Tuning an antibody against a BetR domain protein

The target is a BetR domain protein from Bacillota, and the sequence here may be just one domain of it. The binder is an antibody Fv.

Target sequence: MDSQALKVELLTKRKKAGDISDALGISKSAFYRKLKGETAFTQVEIVKIREILGITNERMIEIFFNEEVS

Starting design: VH: QVQLQESGPGLVKPSETLSLTCTVSGYSKSSGIFSGWIRQPPGKGLEWIGSITHEGSTLYNPSLKTRVTISVDTSKNQFSLKLSSVTAADTAVYYCARLELQDDEESGSYHLIIDIWGQGTMVTVSS VL: QSALTQPPSASGSPGQSVTISCTGTSSDVGNLGYVSWYQQHPGKAPKLMIYEDSKRASGVPDRFSGSKSGNTASLTVSGLQAEDEADYYCSSRGSDNTRVFGGGTKLTVL

Folding the sequences together gives this model.
């Protein structure tokens, strides 16, 4: 997942990490582990984030389901 | 290292459109980098004009919003400013800038800083 | 006009400390991490000195420090040197993600 793109959406939508972690029912530390790629966001969590941020399905796919050619 | 260079006409007639381009050496296509414009009238302070993300999302100073368009061309590593219906009050040094997202994990907050400035270009509005 | 108020001038002698204030509101300066400080020498572009209220940008000497109390941010320059003579601007993110600058402070080294 593209953590920088997610952070850009959080900034533009005036959200803090705590706003997302509270809505997901996880700690702020757990949210940051997911941002760093140490653990994955679940499908339920991704849907909640899309709803909180009001982003399109296309943008959600760009952030969470990107594949990079090495 | 990233470098920014403004280009465009230094003289613009009243009521016309001011048009500037910023060329970025080493332009980053990664998310989290914003491009922006700041101006400074002679002998006066700094005024933020607006910013744009790589994907084209804009944020404008409300006092200028009706006259400002900022756009990006990633294929040319450029972004631009258009300011319509100019008057003498728009005479200023215009800076392009890179804004970088900062993630303060302790507070959980996201901030933009202006970490790289162009050298500035003087634009005079005169008949 | 500006939401951020700075004194128009400040001065000090070499080796002294000078503090420049920046007063805003609870919706901008009063928010944690919202304040940055920029230095501008005559005829030059501004340079980032302090971000997130108190963090020094890369290459900035530790004699430059930022602090904040309530809705007032402060830039302190200790061990004042002739090269510190410049204009200093605070900037803050607004509640709507816009950006605002203070009016600037001309620092004179006597």
């Amino acid at each position: 997942m593209d953590s920088q793109a997610l952070k850009v959406e959080l900034l533009t939508k005036r959200k803090k990490a705590g706003d997302i972690s509270d809505a997901l029912g996880i700690s702020k530390s757990a949210f940051y582990r997911k941002l760093k790629g140490e653990t994955a966001f679940t499908q339920v969590e991704i849907v909640k984030i899309r709803e909180i941020l009001g982003i399109t399905n296309e943008r959600m796919i760009e952030i969470f389901f990107n594949e990079e050619v090495s | 290292q990233v470098q920014l260079q403004e280009s465009g006409p230094g003289l613009v007639k009243p009521s016309e459109t001011l048009s500037l381009t910023c060329t970025v050496s080493g332009y980053s296509k990664s998310s989290g980098i914003f491009s922006g414009w700041i101006r400074q009238p002679p002998g006066k302070g700094l005024e933020w004009i607006g910013s744009i993300t790589h994907e084209g999302s804009t944020l404008y100073n409300p006092s200028l919003k009706t006259r400002v368009t900022i756009s990006v061309d990633t294929s040319k590593n450029q972004f631009s400013l258009k300011l319509s219906s100019v008057t003498a009050a728009d005479t200023a040094v215009y800076y392009c800038a890179r804004l970088e997202l900062q993630d303060d994990e302790e507070s959980g907050s996201y901030h933009l800083i202006i970490d790289i400035w162009g050298q500035g270009t003087m634009v005079t509005v005169s008949s | 006009q500006s939401a951020l108020t700075q004194p128009p001038s400040a001065s000090g002698s070499p080796g002294q400390s000078v503090t420049i204030s920046c007063t805003g509101t609870s919706s901008d300066v009063g928010n944690l991490g919202y304040v940055s400080w920029y230095q501008q020498h005559p005829g030059k572009a501004p340079k980032l000195m302090i971000y997130e209220d108190s963090k020094r940008a890369s290459g900035v000497p530790d004699r430059f420090s930022g602090s904040k109390s309530g809705n007032t941010a402060s830039l302190t320059v200790s061990g004042l040197q002739a090269e510190d003579e410049a204009d200093y601007y605070c900037s803050s993110r607004g509640s709507d993600n816009t950006r605002v600058f203070g009016g600037g402070t001309k620092l004179t080294v006597l």

The target's site takes in a helical stretch from Q4 to T12, a loop carrying R14, K15 and K16, and the helical residues A17, K28, Y32 and K36. Antibody residues are numbered sequentially along each chain and are labelled heavy-chain or light-chain, while unlabelled contact partners belong to the target.

Every structure and binding outcome described here comes from computational prediction, with nothing measured. Each variant is built on and compared with the best design so far, called the template.

Q: Heavy-chain H111, in CDR-H3, only grazes L11. What does H111S do?

A: Predicted affinity increases, and this becomes the template. Serine also just grazes L11, but heavy-chain S57 now meets T12 and heavy-chain L59 meets L11. The smaller side chain may let the antibody settle against the helix.

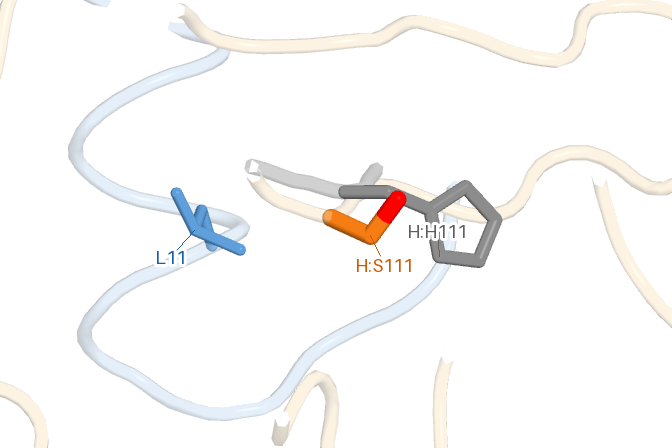
Heavy-chain H111S beside L11, with the old side chain gray, the new one orange and target residues blue. Here and below, any dashes link polar atoms that lie close in one sampled model; some don't hold up in repeat predictions, and the text doesn't count them.

Q: Heavy-chain Y110 lies against K7, L10, L11, K16 and A17 and hydrogen-bonds to Y32, while light-chain D96 touches R14. What about Y110F with D96E?

A: The pair is predicted to be advantageous and is carried forward. Phenylalanine keeps the packing without the hydrogen bond, and glutamate forms a salt bridge with R14. Its longer reach may explain the gain, though this variant cannot separate the mutations.

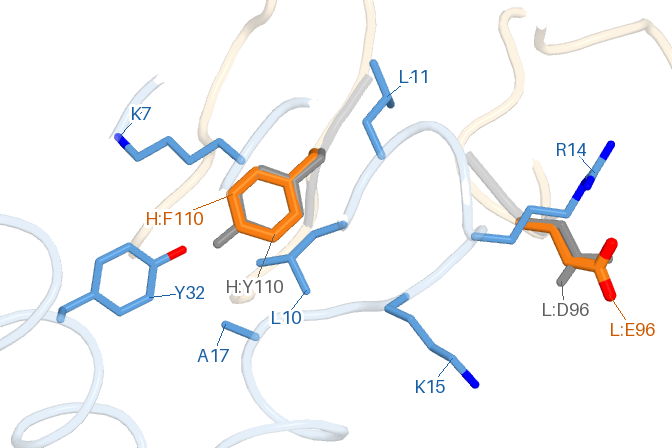
Heavy-chain Y110F and light-chain D96E, with target residues including K7, L11, R14 and Y32.

Q: Heavy-chain E55 brushes the target's R59, and heavy-chain E100 has no lasting contact. How do E55G and E100R fare together?

A: Predicted affinity decreases sharply, so the template stays. Neither new residue holds on to the target, and contacts from heavy-chain F34 and S57 to T12 and heavy-chain L59 to L11 disappear. Extra positive charge may be unwelcome near this basic site, or the loops may be disturbed.

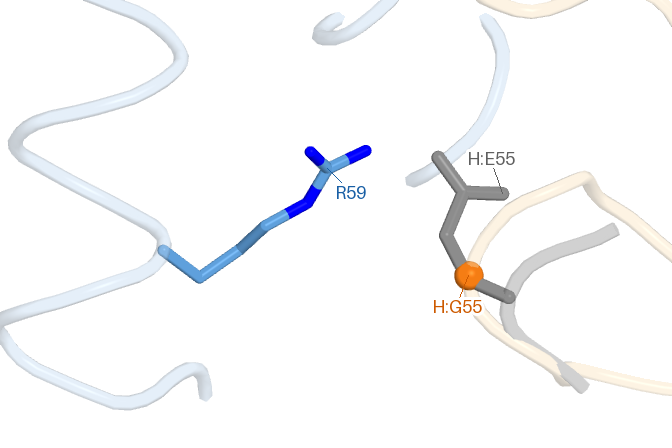
Heavy-chain E55G near the target's R59.

Q: Heavy-chain S57, in CDR-H2, rests against T12. What happens with S57R?

A: Predicted affinity hardly moves, and the template is kept. Arginine forms a salt bridge with E9 but also comes close to the target's positive R59, so attraction and repulsion may cancel.

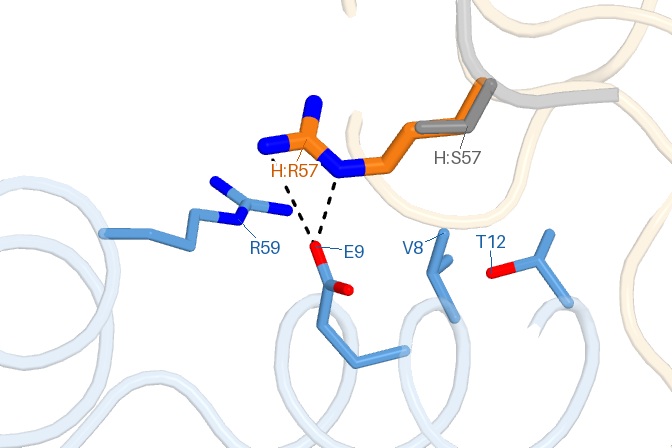
Heavy-chain S57R with V8, E9, T12 and R59 of the target.

Q: Heavy-chain F34, in CDR-H1, covers V8, L11 and T12, and heavy-chain L59 touches L11 and R14. What comes of F34L with L59I?

A: This variant is predicted to be very damaging and is dropped. Leucine reaches only V8, and isoleucine only L11. Both remain hydrophobic, which suggests that size and shape also matter in covering this helix face.

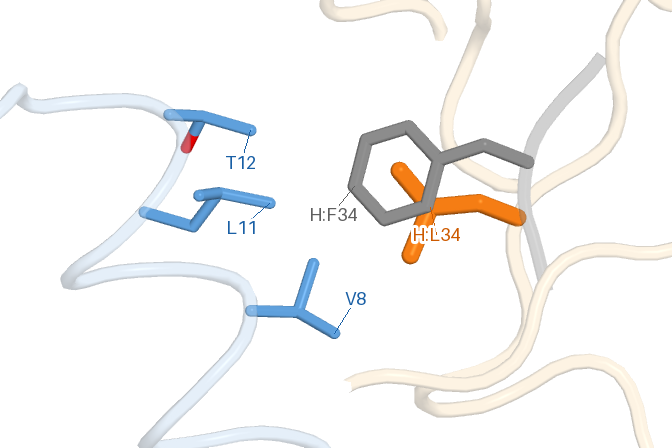
Heavy-chain F34L against V8, L11 and T12.

Q: Heavy-chain E105 touches Y32 and pairs with K36, heavy-chain F110 spans K7, L10, L11, K16 and A17, and light-chain E96 pairs with R14. What if they change through E105Y, F110L and E96W?

A: Predicted affinity falls steeply, and none is kept. Tyrosine and tryptophan still touch the same partners but cannot form the salt bridges, and leucine falls short of K16 and A17. Lost charge pairing and thinner packing could both contribute.

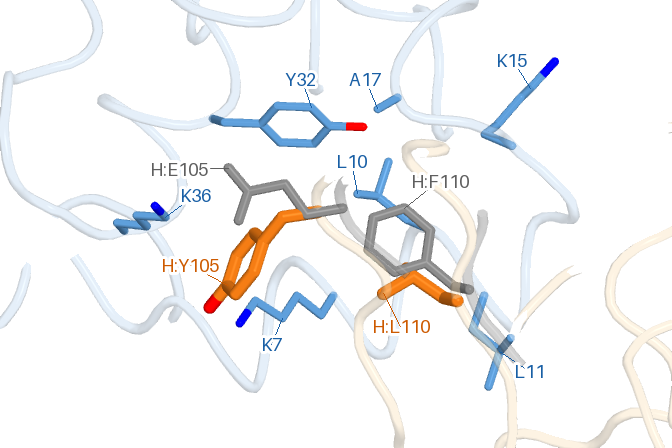
Heavy-chain F110L and E105Y, with target residues including L11, A17, Y32 and K36.

Q: Heavy-chain G108 makes a backbone-to-backbone hydrogen bond with A17, while heavy-chain T53 and S109 skim V8 and K16, respectively. What is the effect of T53Y, G108D and S109Q?

A: The combination is predicted to be highly harmful, leaving the template as it is. Tyrosine settles on V8, aspartate hydrogen-bonds to the backbone of A17 and G18, and glutamine makes only glancing contact. However, heavy-chain D103 loses Y32, and heavy-chain E106 loses its backbone hydrogen bond to K28. CDR-H3 may need glycine's flexibility, though any of the mutations could be responsible.

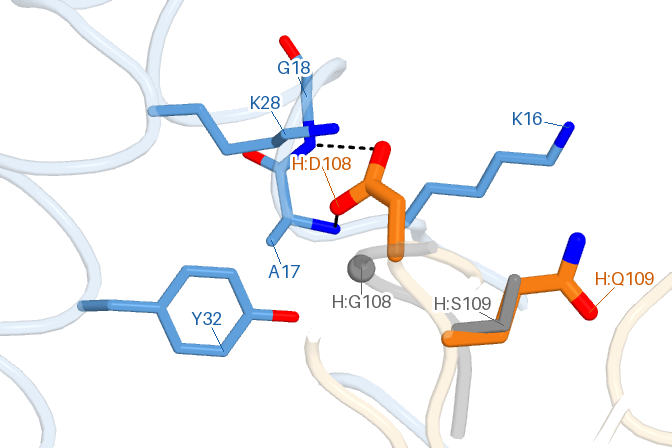
Heavy-chain G108D and S109Q among K16, A17, G18, K28 and Y32.

Q: Heavy-chain T53 and E55 lightly touch the target's V8 and R59, respectively, and heavy-chain I113 has no stable contact. How does the design respond to T53D, E55G and I113L?

A: Predicted affinity increases, and all three enter the template. Aspartate still only skims V8 and the others have no lasting contact, so the contacts do not explain the gain. Since E55G is acceptable here, E100R looks the likelier cause of the earlier loss.

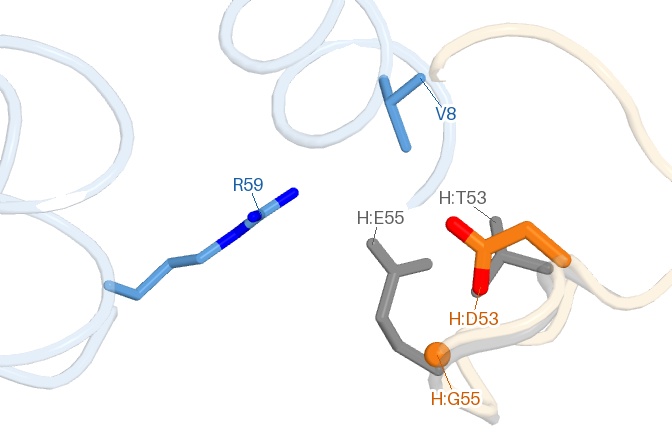
Heavy-chain T53D and E55G near the target's V8 and R59.

Q: Light-chain N97, in CDR-L3, hydrogen-bonds to the backbone of L11 and K15 and touches L11 and R14. Light-chain G30 makes no steady contact. What do G30E and N97G do?

A: They are predicted to be tolerated, with no real gain, and are not adopted. Glutamate finds no partner and glycine only grazes L11, while heavy-chain S31 picks up a hydrogen bond to D2. The asparagine's bonds may be worth less than they appear, or something else may compensate.

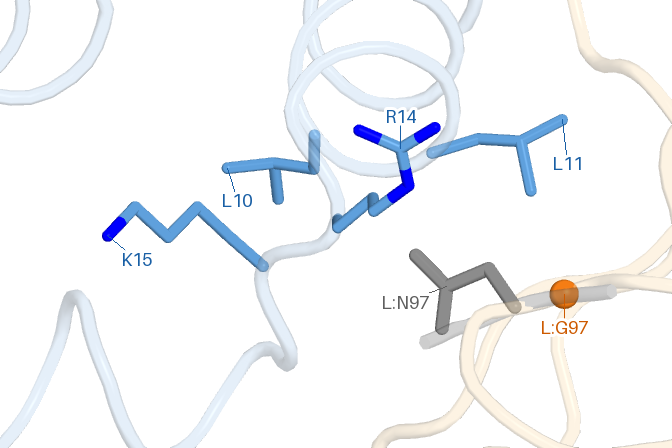
Light-chain N97G beside L10, L11, R14 and K15.

Q: Heavy-chain D104 brushes Y32, and heavy-chain F110 stretches from K7, L10 and L11 to K16 and A17. What follows from D104E with F110V?

A: Predicted affinity decreases, so the template stands. Valine misses K16 and A17, glutamate has no stable contact, and heavy-chain D103 no longer lies against Y32. Valine is probably too small for the space, although D104E may share the cost.

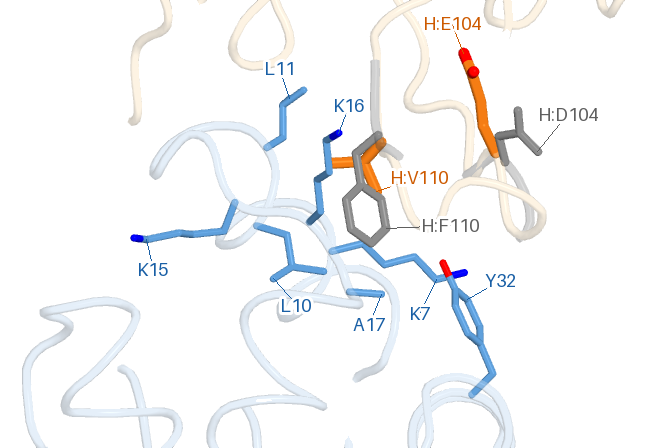
Heavy-chain F110V and D104E, with target residues including L11, K16, A17 and Y32.

Q: With heavy-chain F110 filling that same space, what does F110Y do on its own?

A: Restoring tyrosine is predicted to be harmless but no better, and phenylalanine stays. The packing partners are identical, so the ring seems to matter more than the hydroxyl. This also hints that light-chain D96E supplied the earlier gain when it accompanied Y110F.

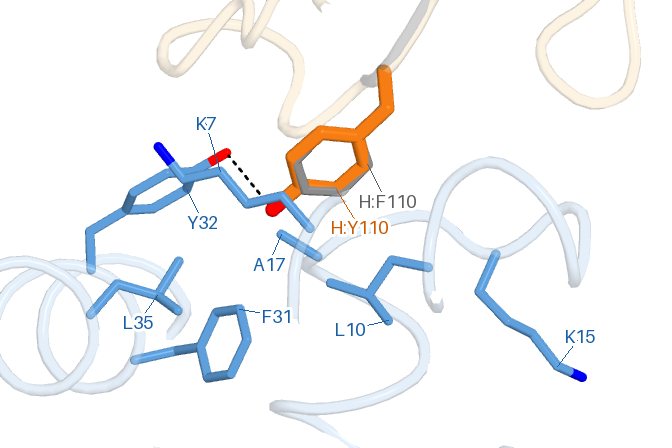
Heavy-chain F110Y, with target residues including K7, L10, A17 and Y32.

Q: Heavy-chain D103 forms a salt bridge with K7 and a hydrogen bond with Y32, and heavy-chain E106 has a backbone hydrogen bond to K28. What about D103Y with E106D?

A: A large drop in predicted affinity rules this variant out. Tyrosine lies against Y32 and L35 but makes neither polar bond, and the new aspartate loses hold of K28. The added bulk apparently cannot replace these well-placed polar links.

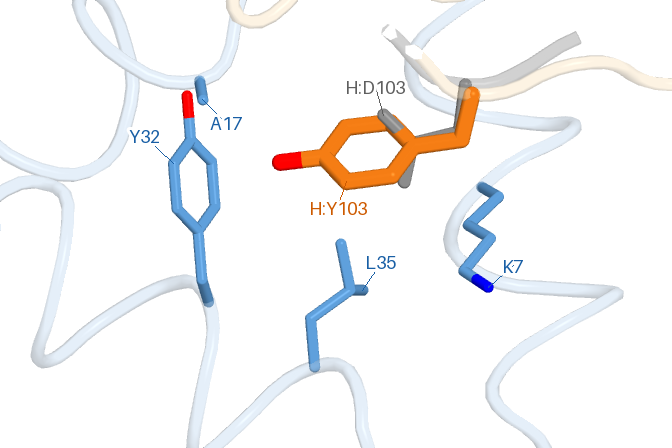
Heavy-chain D103Y with K7, A17, Y32 and L35.

Q: Heavy-chain L101 nestles against K7, V8 and L11, and heavy-chain T58 just reaches T12. How do T58S and L101F turn out?

A: They are predicted to be severely damaging and are discarded. Phenylalanine keeps leucine's partners, but serine loses T12, heavy-chain S31 loses Q4 and heavy-chain L59 loses L11. The larger ring may prop the surfaces apart, though T58S is not tested alone.

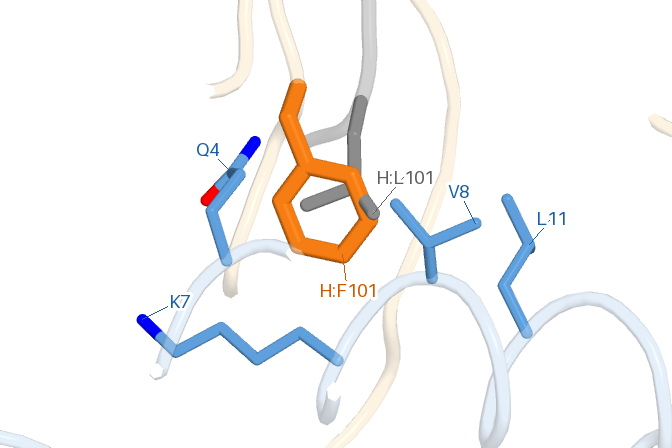
Heavy-chain L101F against Q4, K7, V8 and L11.

Q: Heavy-chain F34 covers V8, L11 and T12, while heavy-chain F110 meets K7, L10, L11, K16 and A17. What is the result of F34G with F110L?

A: Predicted affinity decreases greatly, and the template is unchanged. Glycine makes no lasting contact, and leucine again misses K16 and A17. The antibody shifts on the target, bringing light-chain S27 and N31 to R14 while other heavy-chain contacts with the helix fall away. The rings probably help fix its position.

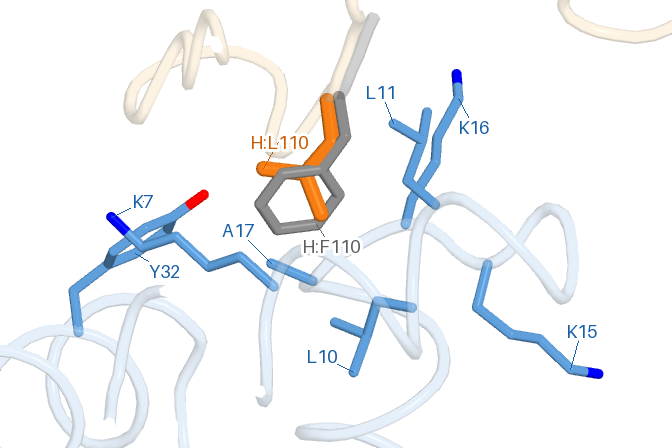
Heavy-chain F110L, with target residues including K7, L10, L11, K16 and A17.

Q: Light-chain G30, in CDR-L1, has no steady partner on the target. What does G30E do alone?

A: Predicted affinity is essentially unchanged, and the mutation is not kept. Glutamate makes no lasting contact either. G30E is therefore unlikely to have hidden a large cost of N97G earlier.

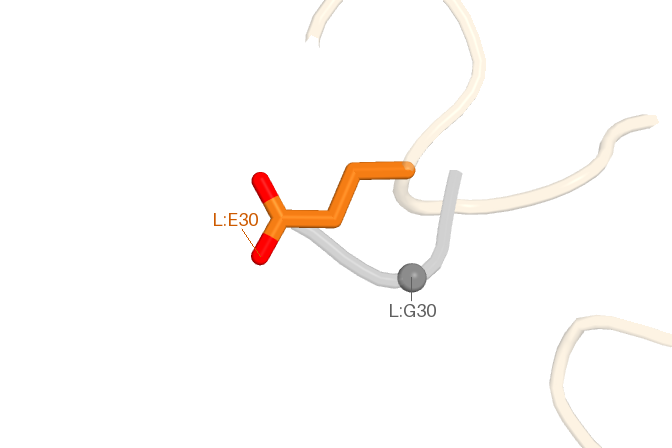
Light-chain G30E, with the old binder laid onto the new pose and no target residue near enough to draw.

The best design overall carries heavy-chain T53D, E55G, Y110F, H111S and I113L, plus light-chain D96E. Its predicted affinity is far higher than that of the start, and its interface is modelled with confidence.

Final design: VH: QVQLQESGPGLVKPSETLSLTCTVSGYSKSSGIFSGWIRQPPGKGLEWIGSIDHGGSTLYNPSLKTRVTISVDTSKNQFSLKLSSVTAADTAVYYCARLELQDDEESGSFSLLIDIWGQGTMVTVSS VL: QSALTQPPSASGSPGQSVTISCTGTSSDVGNLGYVSWYQQHPGKAPKLMIYEDSKRASGVPDRFSGSKSGNTASLTVSGLQAEDEADYYCSSRGSENTRVFGGGTKLTVL

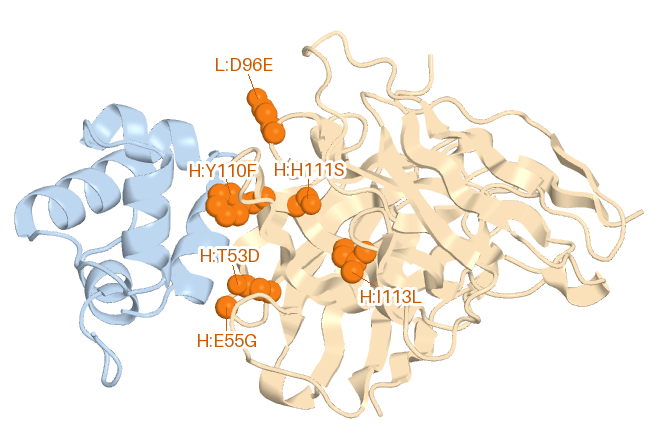
The final complex, with the target pale blue, the binder pale orange and side chains that differ from the start as orange spheres.

The predictions favor close hydrophobic cover of the target's helix around V8 and L11. That means phenylalanine at heavy-chain 34, phenylalanine or tyrosine at heavy-chain 110, and leucines at heavy-chain 59 and 101, with a small serine at heavy-chain 111. Around this core they favor acids that reach the target's basic residues: heavy-chain D103 for K7 and the neighboring Y32, heavy-chain E105 for K36, and light-chain E96 for R14. Heavy-chain G108 and E106 add backbone hydrogen bonds with A17 and K28.

The changes to avoid are shrinking the aromatic rings, replacing those acids with aromatics, adding bulk at heavy-chain 101 or 108, and placing arginine at heavy-chain 100. Each appears only alongside other mutations, so its individual predicted cost remains an inference.